Mutations in a minibinder against a DUF1440 domain-containing protein

The starting design is a helical minibinder of 63 residues, set against a DUF1440 domain-containing protein from Azospirillum.

Target sequence: MNHPVAGAIAGLAGTVAMTAAMRAMFRALPEKDRYPLPPRLITDRVVGPTGLMDALDEPERRDLTLALHYGYGAAAGALYPAVAQRVGGPAAVTGIGYGLAVWGASYLGWIPAMRILTPATRHPRARNSLMLAAHVVWGGVTGVTAAYLMSGKARADLAQM

Starting binder sequence: DDKDTIVLLLLLINTVKLIPALDDNDKDEDGDEETREKLVKQISTNVSAIVEILKSDDFNDFL

Predicted starting complex, target first:
């Protein structure tokens, strides 16, 4: 399997796991912190000025948010194999490190630089902990999945089934 | 809700295993069309079930 394709699939798998983790942790947030998570807030602020959101009902706005959330996960995942090959190390550890780097480049980098959200240093601690834990989940799943898809082990596992 | 998460993760694990099997079958000189059809059908079924859970109102209360 082509490395960017394997990485994109791994990033999608990571995003599924991340989304489940975000849902579970969101329900554990203090009531004062329980408002839409950054994927929705980012979508609203990036797409809102175009006027496109005016034509969408609430379910369609949620679908758009999910499409962008998974698109971002797939894009970051597609880049992961090139980074992992240069860094080396165990897939889970390299994946988690990459997930945290993506979090930092996003929430301390381009998102506040473009004035979409304030820097994560100004976000409530519980919400930051949620997003950091979510990116650890994403990175770990992406790393392990990408290594699996690019190895010969997948064919061996299926042969034993 | 806890059941949906468990189902989602099981579907994800199975789908991750099926995708490279489909890729290997397509690249194998001895690749089998019946096997290909079974894999495509199972992957499509799994992906549809995943998408249904992910788009549900209950699963998206954080958006």
């Amino acid at each position: 399997m082509n490395h960017p394709v394997a990485g994109a699939i791994a990033g999608l798998a990571g995003t599924v796991a991340m989304t489940a983790a975000m849902r579970a942790m969101f329900r554990a947030l203090p009531e004062k912190d329980r408002y839409p998570l950054p994927p929705r807030l980012i979508t609203d602020r990036v797409v809102g000025p175009t006027g496109l959101m005016d034509a969408l009902d609430e379910p369609e706005r949620r679908d758009l948010t999910l499409a962008l959330h998974y698109g971002y996960g797939a894009a970051a995942g597609a880049l992961y194999p090139a980074v992992a090959q240069r860094v080396g190390g165990p897939a889970a550890v390299t994946g988690i490190g990459y997930g945290l780097a993506v979090w930092g480049a996003s929430y301390l980098g381009w998102i506040p630089a473009m004035r979409i959200l304030t820097p994560a240093t100004r976000h409530p601690r519980a919400r930051n902990s949620l997003m950091l834990a979510a990116h650890v989940v994403w990175g770990g799943v992406t790393g392990v999945t990408a290594a699996y898809l690019m190895s010969g082990k997948a064919r061996a596992d299926l042969a034993q089934m | 809700d806890d059941k949906d998460t468990i189902v989602l993760l099981l579907l994800l694990i199975n789908t991750v295993k099926l995708i490279p099997a489909l890729d290997d079958n397509d690249k194998d000189e001895d690749g089998d069309e019946e096997t290909r059809e079974k894999l495509v059908k199972q992957i499509s079924t799994n992906v549809s079930a995943i998408v249904e859970i992910l788009k549900s109102d209950d699963f998206n209360d954080f958006l």

The binder's first helix lies along a largely nonpolar target surface that includes Ile9, Ala13, Val16, Tyr148 and Leu149. Its second helix reaches target Asp63 and Tyr70. At its C-terminal end, Phe59, Phe62 and Leu63 rest on a patch that includes target Thr19, Met22, Phe26, Leu37 and Leu66, while nearby binder aspartates pair with target Arg23, Arg27 and Arg62. All structures and outcomes here are computed predictions, untested by experiment. Each trial mutates the incumbent, meaning the best design so far, and is compared with it.

Trial 1, L12A/D61K/F62L, is predicted to bind worse. Binder Ala12 only grazes target Val16, where leucine covered both it and Ala13, and binder Lys61 loses the salt bridge to target Arg27. Binder Leu62 keeps target Arg23 and Phe26 but lets go of Thr19, Met22 and Leu37. Any of these losses could be responsible.

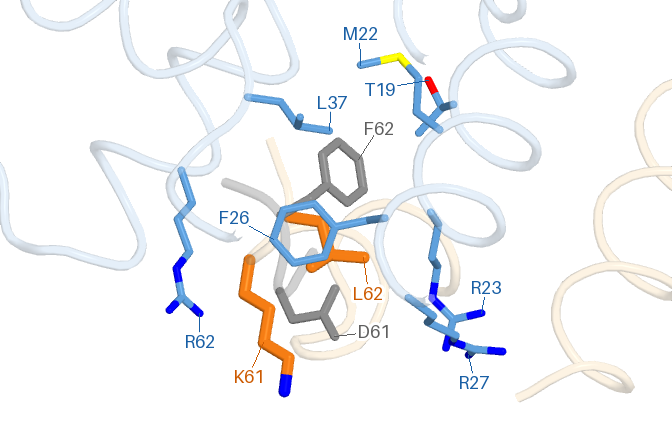
F62L and D61K near target Met22, Arg23, Phe26 and Arg27, with old side chains in gray, new ones in orange and target residues in blue. The close-ups each come from a single predicted structure, whose polar contacts are dashed; the description keeps to bonds found in a majority of the models.

In trial 2, D61E leaves predicted binding about the same and is not kept. The longer acid preserves the salt bridge to target Arg27 and reaches target Phe26, while two hydrogen bonds disappear elsewhere.

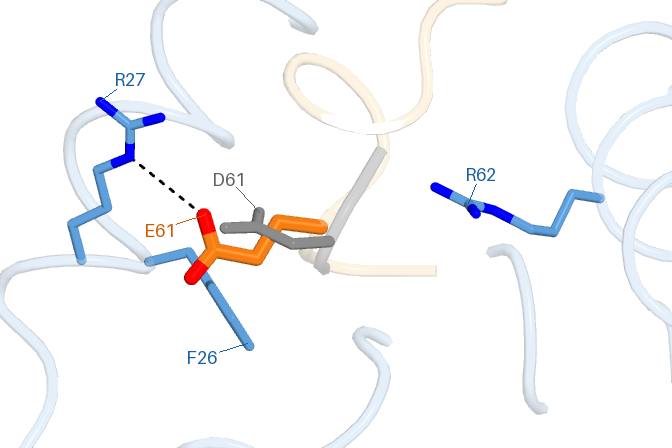
D61E beside target Phe26, Arg27 and Arg62.

Trial 3, D58E, is predicted to be tolerated, without displacing the incumbent. Binder Asp58 formed salt bridges with target Arg23 and Arg27, whereas glutamate makes only a backbone hydrogen bond to Arg23. Binder Asp61 also parts from target Arg27, which suggests that these charge pairs contribute little.

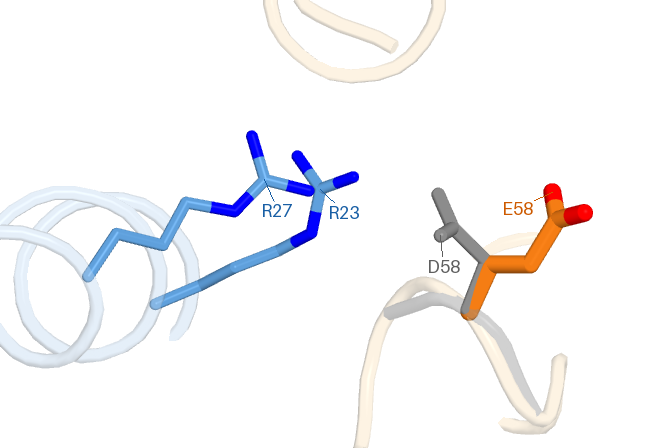
D58E with target Arg23 and Arg27.

T5I, in trial 4, is expected to help, and it joins the incumbent. Binder Thr5 gave a hydrogen bond to target Arg23, while isoleucine lightly brushes target Ala20 and Arg23. At the other end of the binder chain, Leu63 gains target Pro39. A nonpolar side chain may suit this edge of the first helix, though such light contacts do not fully explain the gain.

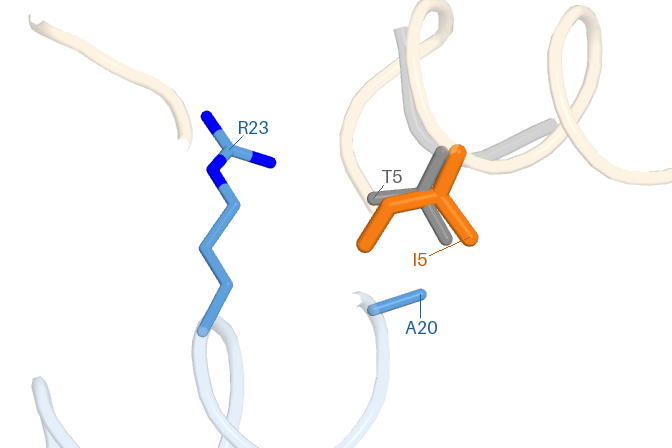
T5I next to target Ala20 and Arg23.

Trial 5 makes F62E, which is predicted to be severely damaging. The glutamate retains contact with target Phe26 and the main-chain hydrogen bond to target Leu37, but loses the ring's packing against target Met22, Arg23 and Leu37. The likely cost is a charged group, which prefers water, sitting in a mostly hydrophobic site.

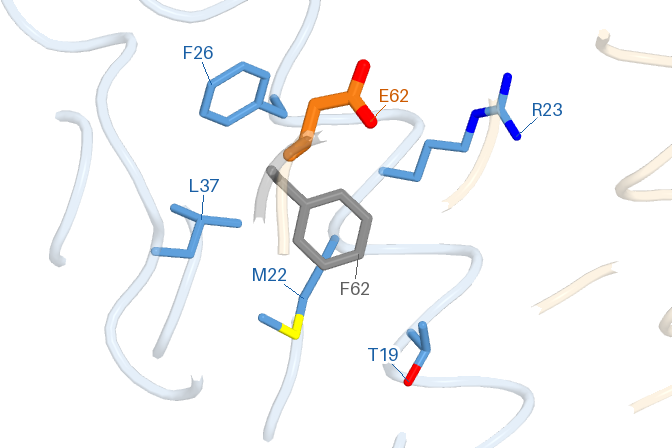
F62E among target Thr19, Met22, Arg23, Phe26 and Leu37.

With L63F in trial 6, the design is predicted to bind worse. The binder's terminal phenylalanine keeps the leucine's contacts with target Pro39, Arg40, Thr65 and Leu66, and adds target Met22, Leu37 and His69. The contacts alone do not account for the decline. One possibility is that the ring competes for room with binder Phe62, which also lies against target Met22 and Leu37.

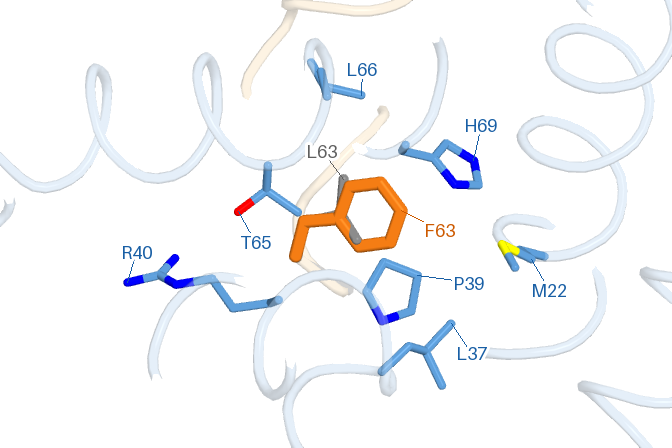
L63F among target Met22, Leu37, Pro39, Thr65, Leu66 and His69.

Trial 7, P20A/N60S/F62L, is predicted to be advantageous, and all three mutations are carried forward. Binder Ala20 rests on target Tyr148, where proline met target Leu149 and Ala154. Binder Ser60 turns a glancing contact with target Arg62 into a hydrogen bond. Binder Leu62 keeps the phenylalanine's partners, including the main-chain bond to target Leu37, as it did not in trial 1. Removing a proline may also ease the first helix, but no single mutation can be credited.

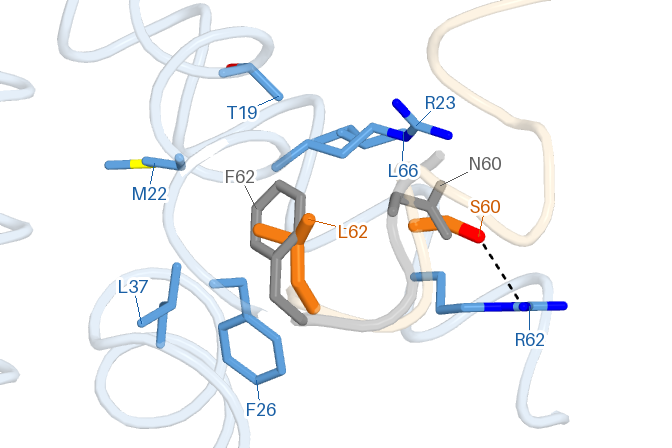
F62L and N60S with target Met22, Arg23, Phe26, Leu37 and Arg62.

In trial 8, D23N is predicted to be neutral, and the incumbent stands. The amide still lies against target Met1 but drops the hydrogen bond to its backbone. Neither that bond nor the negative charge appears essential.

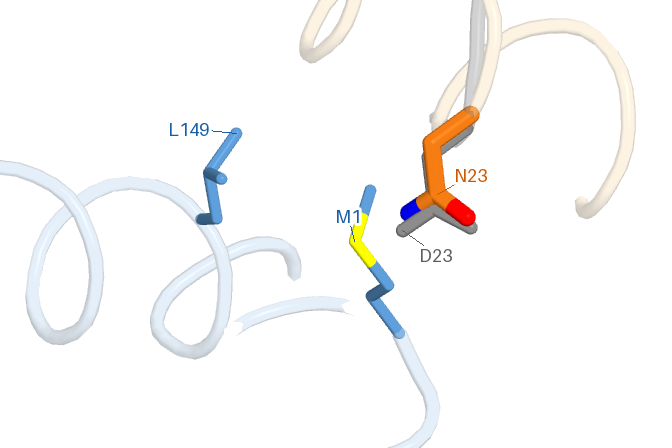
D23N near target Met1 and Leu149.

Trial 9, K55H, makes little difference to predicted binding and is set aside. Binder Lys55 formed a salt bridge with target Asp63, and histidine only skims that residue and target Leu66. The bridge may be worth little, or a new contact between binder Ile50 and target Val16 may offset its loss.

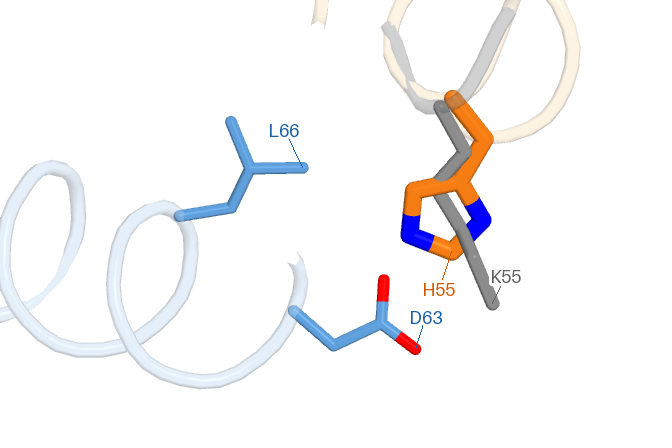
K55H beside target Asp63 and Leu66.

A20I, in trial 10, is expected to hurt badly. Isoleucine keeps the alanine's contact with target Tyr148 and adds target Leu149, so lost packing at this position is not the cause. A bulky, branched side chain may fit poorly where the binder's first helix approaches the target.

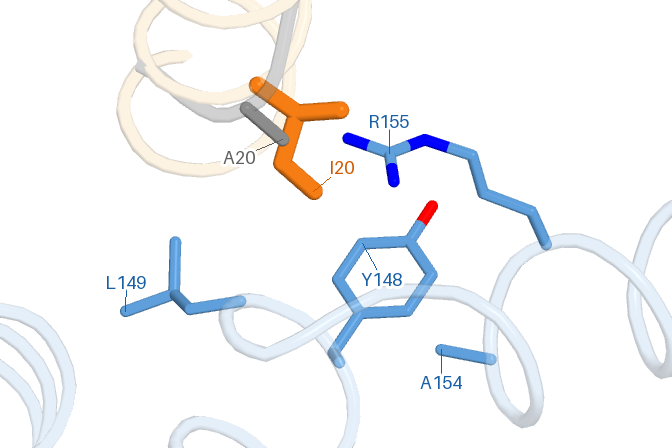
A20I facing target Tyr148, Leu149, Ala154 and Arg155.

Trial 11 combines K55A/D58S/F59R and is predicted to bind far worse. Binder Ala55 and Ser58 make no lasting contact, giving up salt bridges to target Asp63 and Arg23. Binder Phe59 lay across target Thr19, Ala20 and Arg23, whereas arginine scarcely reaches the like-charged Arg23. Since trials 3 and 9 shed those bridges harmlessly, the lost ring is the leading suspect, although this trial does not isolate it.

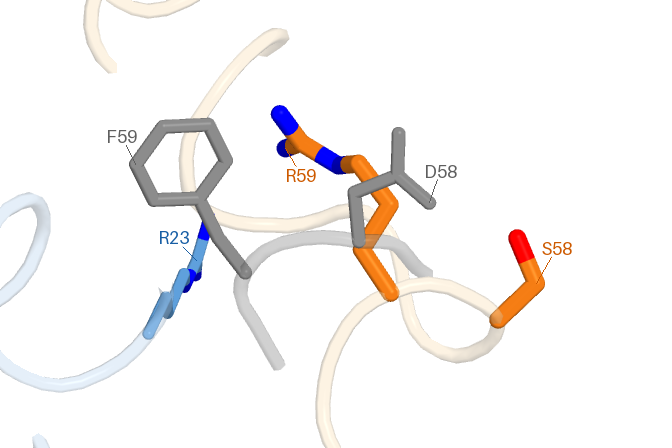
F59R and D58S near target Arg23, with the old binder laid onto the new pose.

In trial 12, L12S is predicted to be tolerated but is not adopted. Serine gives up the leucine's packing on target Ala13 and keeps only a faint touch on target Val16. New contacts elsewhere, including binder Val16 with target Leu149 and binder Leu63 with target Arg40 and Thr65, may compensate.

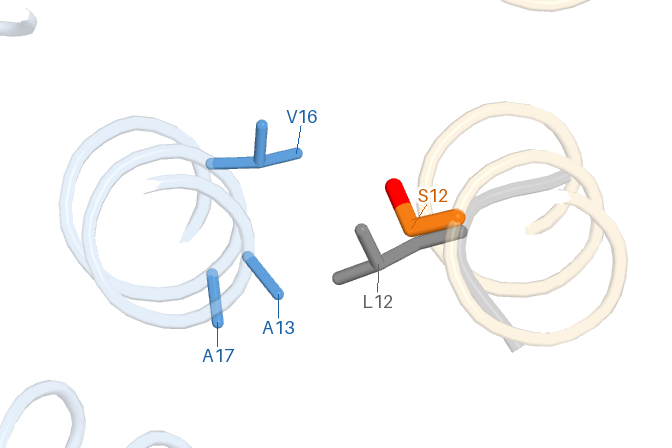
L12S opposite target Ala13, Val16 and Ala17.

Trial 13, L63E, is expected to hurt. Binder Leu63 sat against target Pro39, while glutamate hovers near target Thr19, Arg40, Thr65, Leu66 and His69 without settling on any. It forms no salt bridge with the arginine, so the site seems to reward nonpolar packing over charge.

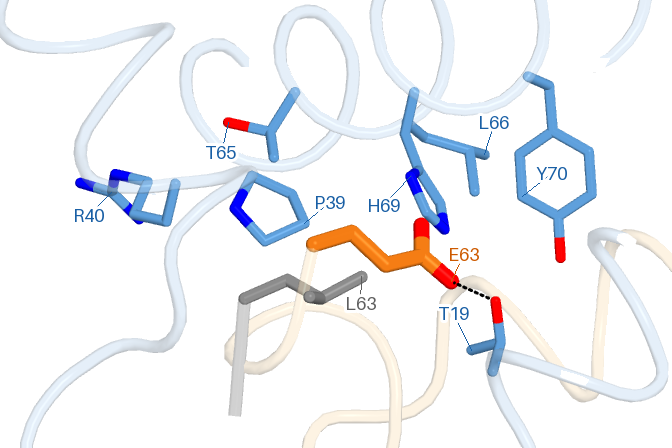
L63E near target Thr19, Pro39, Arg40, Thr65, Leu66 and His69.

Trial 14 applies L63F to the present incumbent; the result is predicted to bind better and takes its place. Where leucine held only target Pro39, the ring also meets target Met22, Leu37, Thr65, Leu66 and His69, and the residue makes a backbone hydrogen bond to target Arg40. These are the same contacts that accompanied a decline in trial 6. The binder neighbor is now Leu62, which may leave more room than Phe62 did, and the leucine being replaced had less of a hold. Binder positions 20 and 60 have changed too, so this remains an inference.

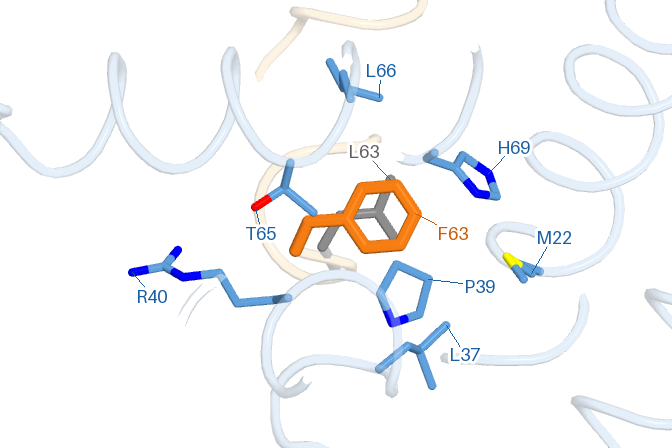
L63F with target Met22, Leu37, Pro39, Arg40, Thr65, Leu66 and His69.

F59H, in trial 15, is predicted to be highly damaging. Phenylalanine packed against target Thr19 and Arg23, but the smaller, more polar histidine finds no stable partner. This single mutation points to a need for a hydrophobic side chain at binder position 59 and supports the reading of trial 11.

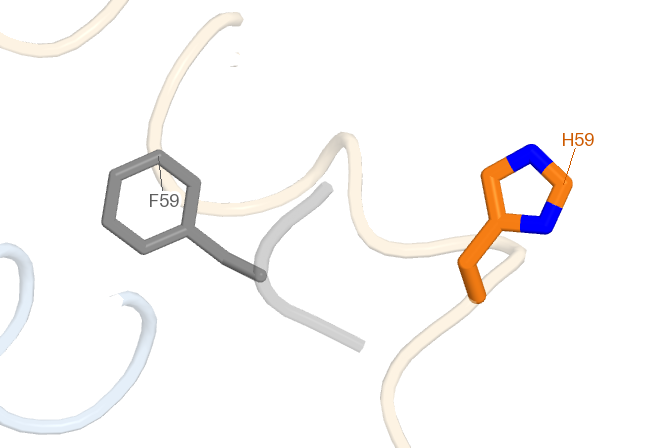
F59H with the old binder laid onto the new pose and no target residue close enough to draw.

In trial 16, N14A/A20P/I50V is predicted to bind worse. Binder position 14 has no persistent target contact in either form, and binder Val50 touches target Val16 as isoleucine did. Proline at binder position 20 exchanges target Tyr148 for Leu149. The result fits a preference for alanine there, but the other two mutations may share the cost.

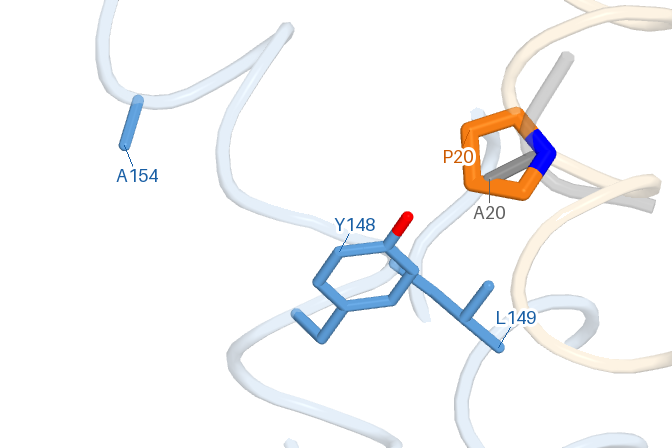
A20P beside target Tyr148, Leu149 and Ala154.

Trial 17, D61E, is expected neither to help nor to hurt, and the incumbent stays. Glutamate keeps target Phe26 and adds a salt bridge to target Arg27, while binder Phe63 loses target Met22. As in trial 2, the length of this acid seems unimportant.

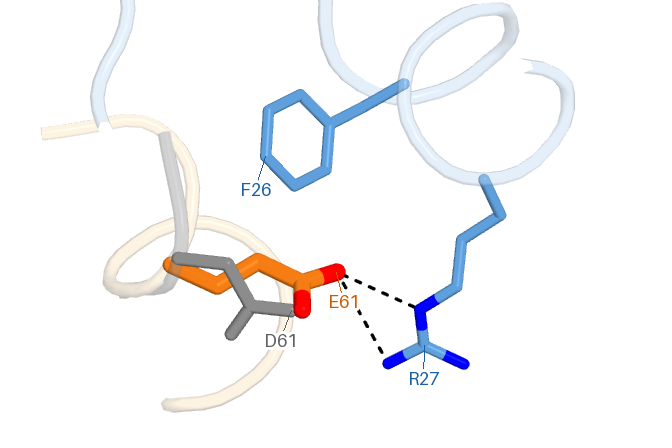
D61E next to target Phe26 and Arg27.

With N14F/F59Q/F63Q in trial 18, the design is predicted to bind much worse. Binder Phe14, like the asparagine before it, does not engage the target. Binder Gln59 loses target Thr19 and Arg23, and binder Gln63 trades the ring's whole pocket for target Arg62. Binder Leu62 also slips off target Arg23 and Phe26. Replacing both rings with polar amides probably undoes the hydrophobic cluster, though the three effects cannot be separated.

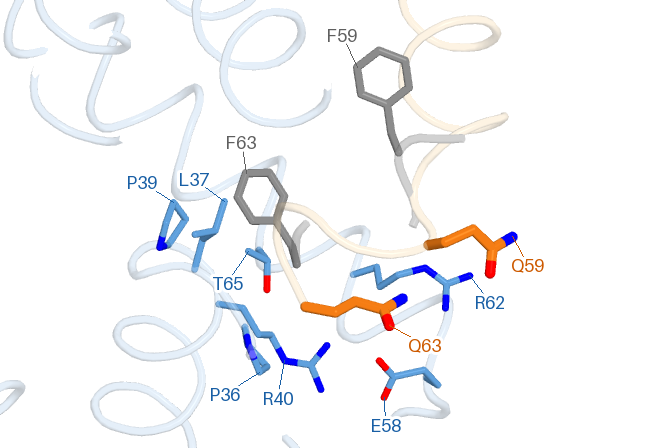
F63Q and F59Q near target Leu37, Pro39, Arg40, Arg62 and Thr65.

The best design overall is the one from trial 14. It carries T5I/P20A/N60S/F62L/L63F and is predicted to bind far better than the starting design, with a confidently modelled interface.

Final binder sequence: DDKDIIVLLLLLINTVKLIAALDDNDKDEDGDEETREKLVKQISTNVSAIVEILKSDDFSDLF

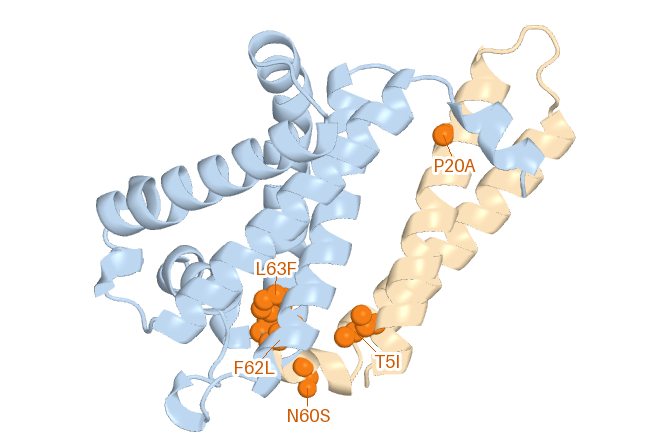
The whole final complex, with the target in pale blue, the binder in pale orange and side chains that differ from the start as orange spheres.

Against this target, the predictions favor a hydrophobic cluster at the binder's C-terminal end. Binder position 59 does best with phenylalanine against target Thr19 and Arg23. Position 62 wants a nonpolar side chain on target Met22, Phe26 and Leu37, and position 63 wants one in the pocket lined by target Pro39, Thr65, Leu66 and His69. These two neighbors are best chosen together, since Phe63 is favored in the design with Leu62 and disfavored in the one with Phe62. Along the binder's first helix, the predictions favor isoleucine over threonine at position 5 and a small residue, alanine, at position 20 against target Tyr148. Binder Ser60 lies on target Arg62, but its own contribution is unresolved.

The substitutions tried singly at binder positions 12, 23, 55, 58 and 61 change little, and individual salt bridges appear dispensable. What the predictions disfavor is a charged or polar side chain at binder positions 59, 62 or 63, and isoleucine or possibly proline at position 20.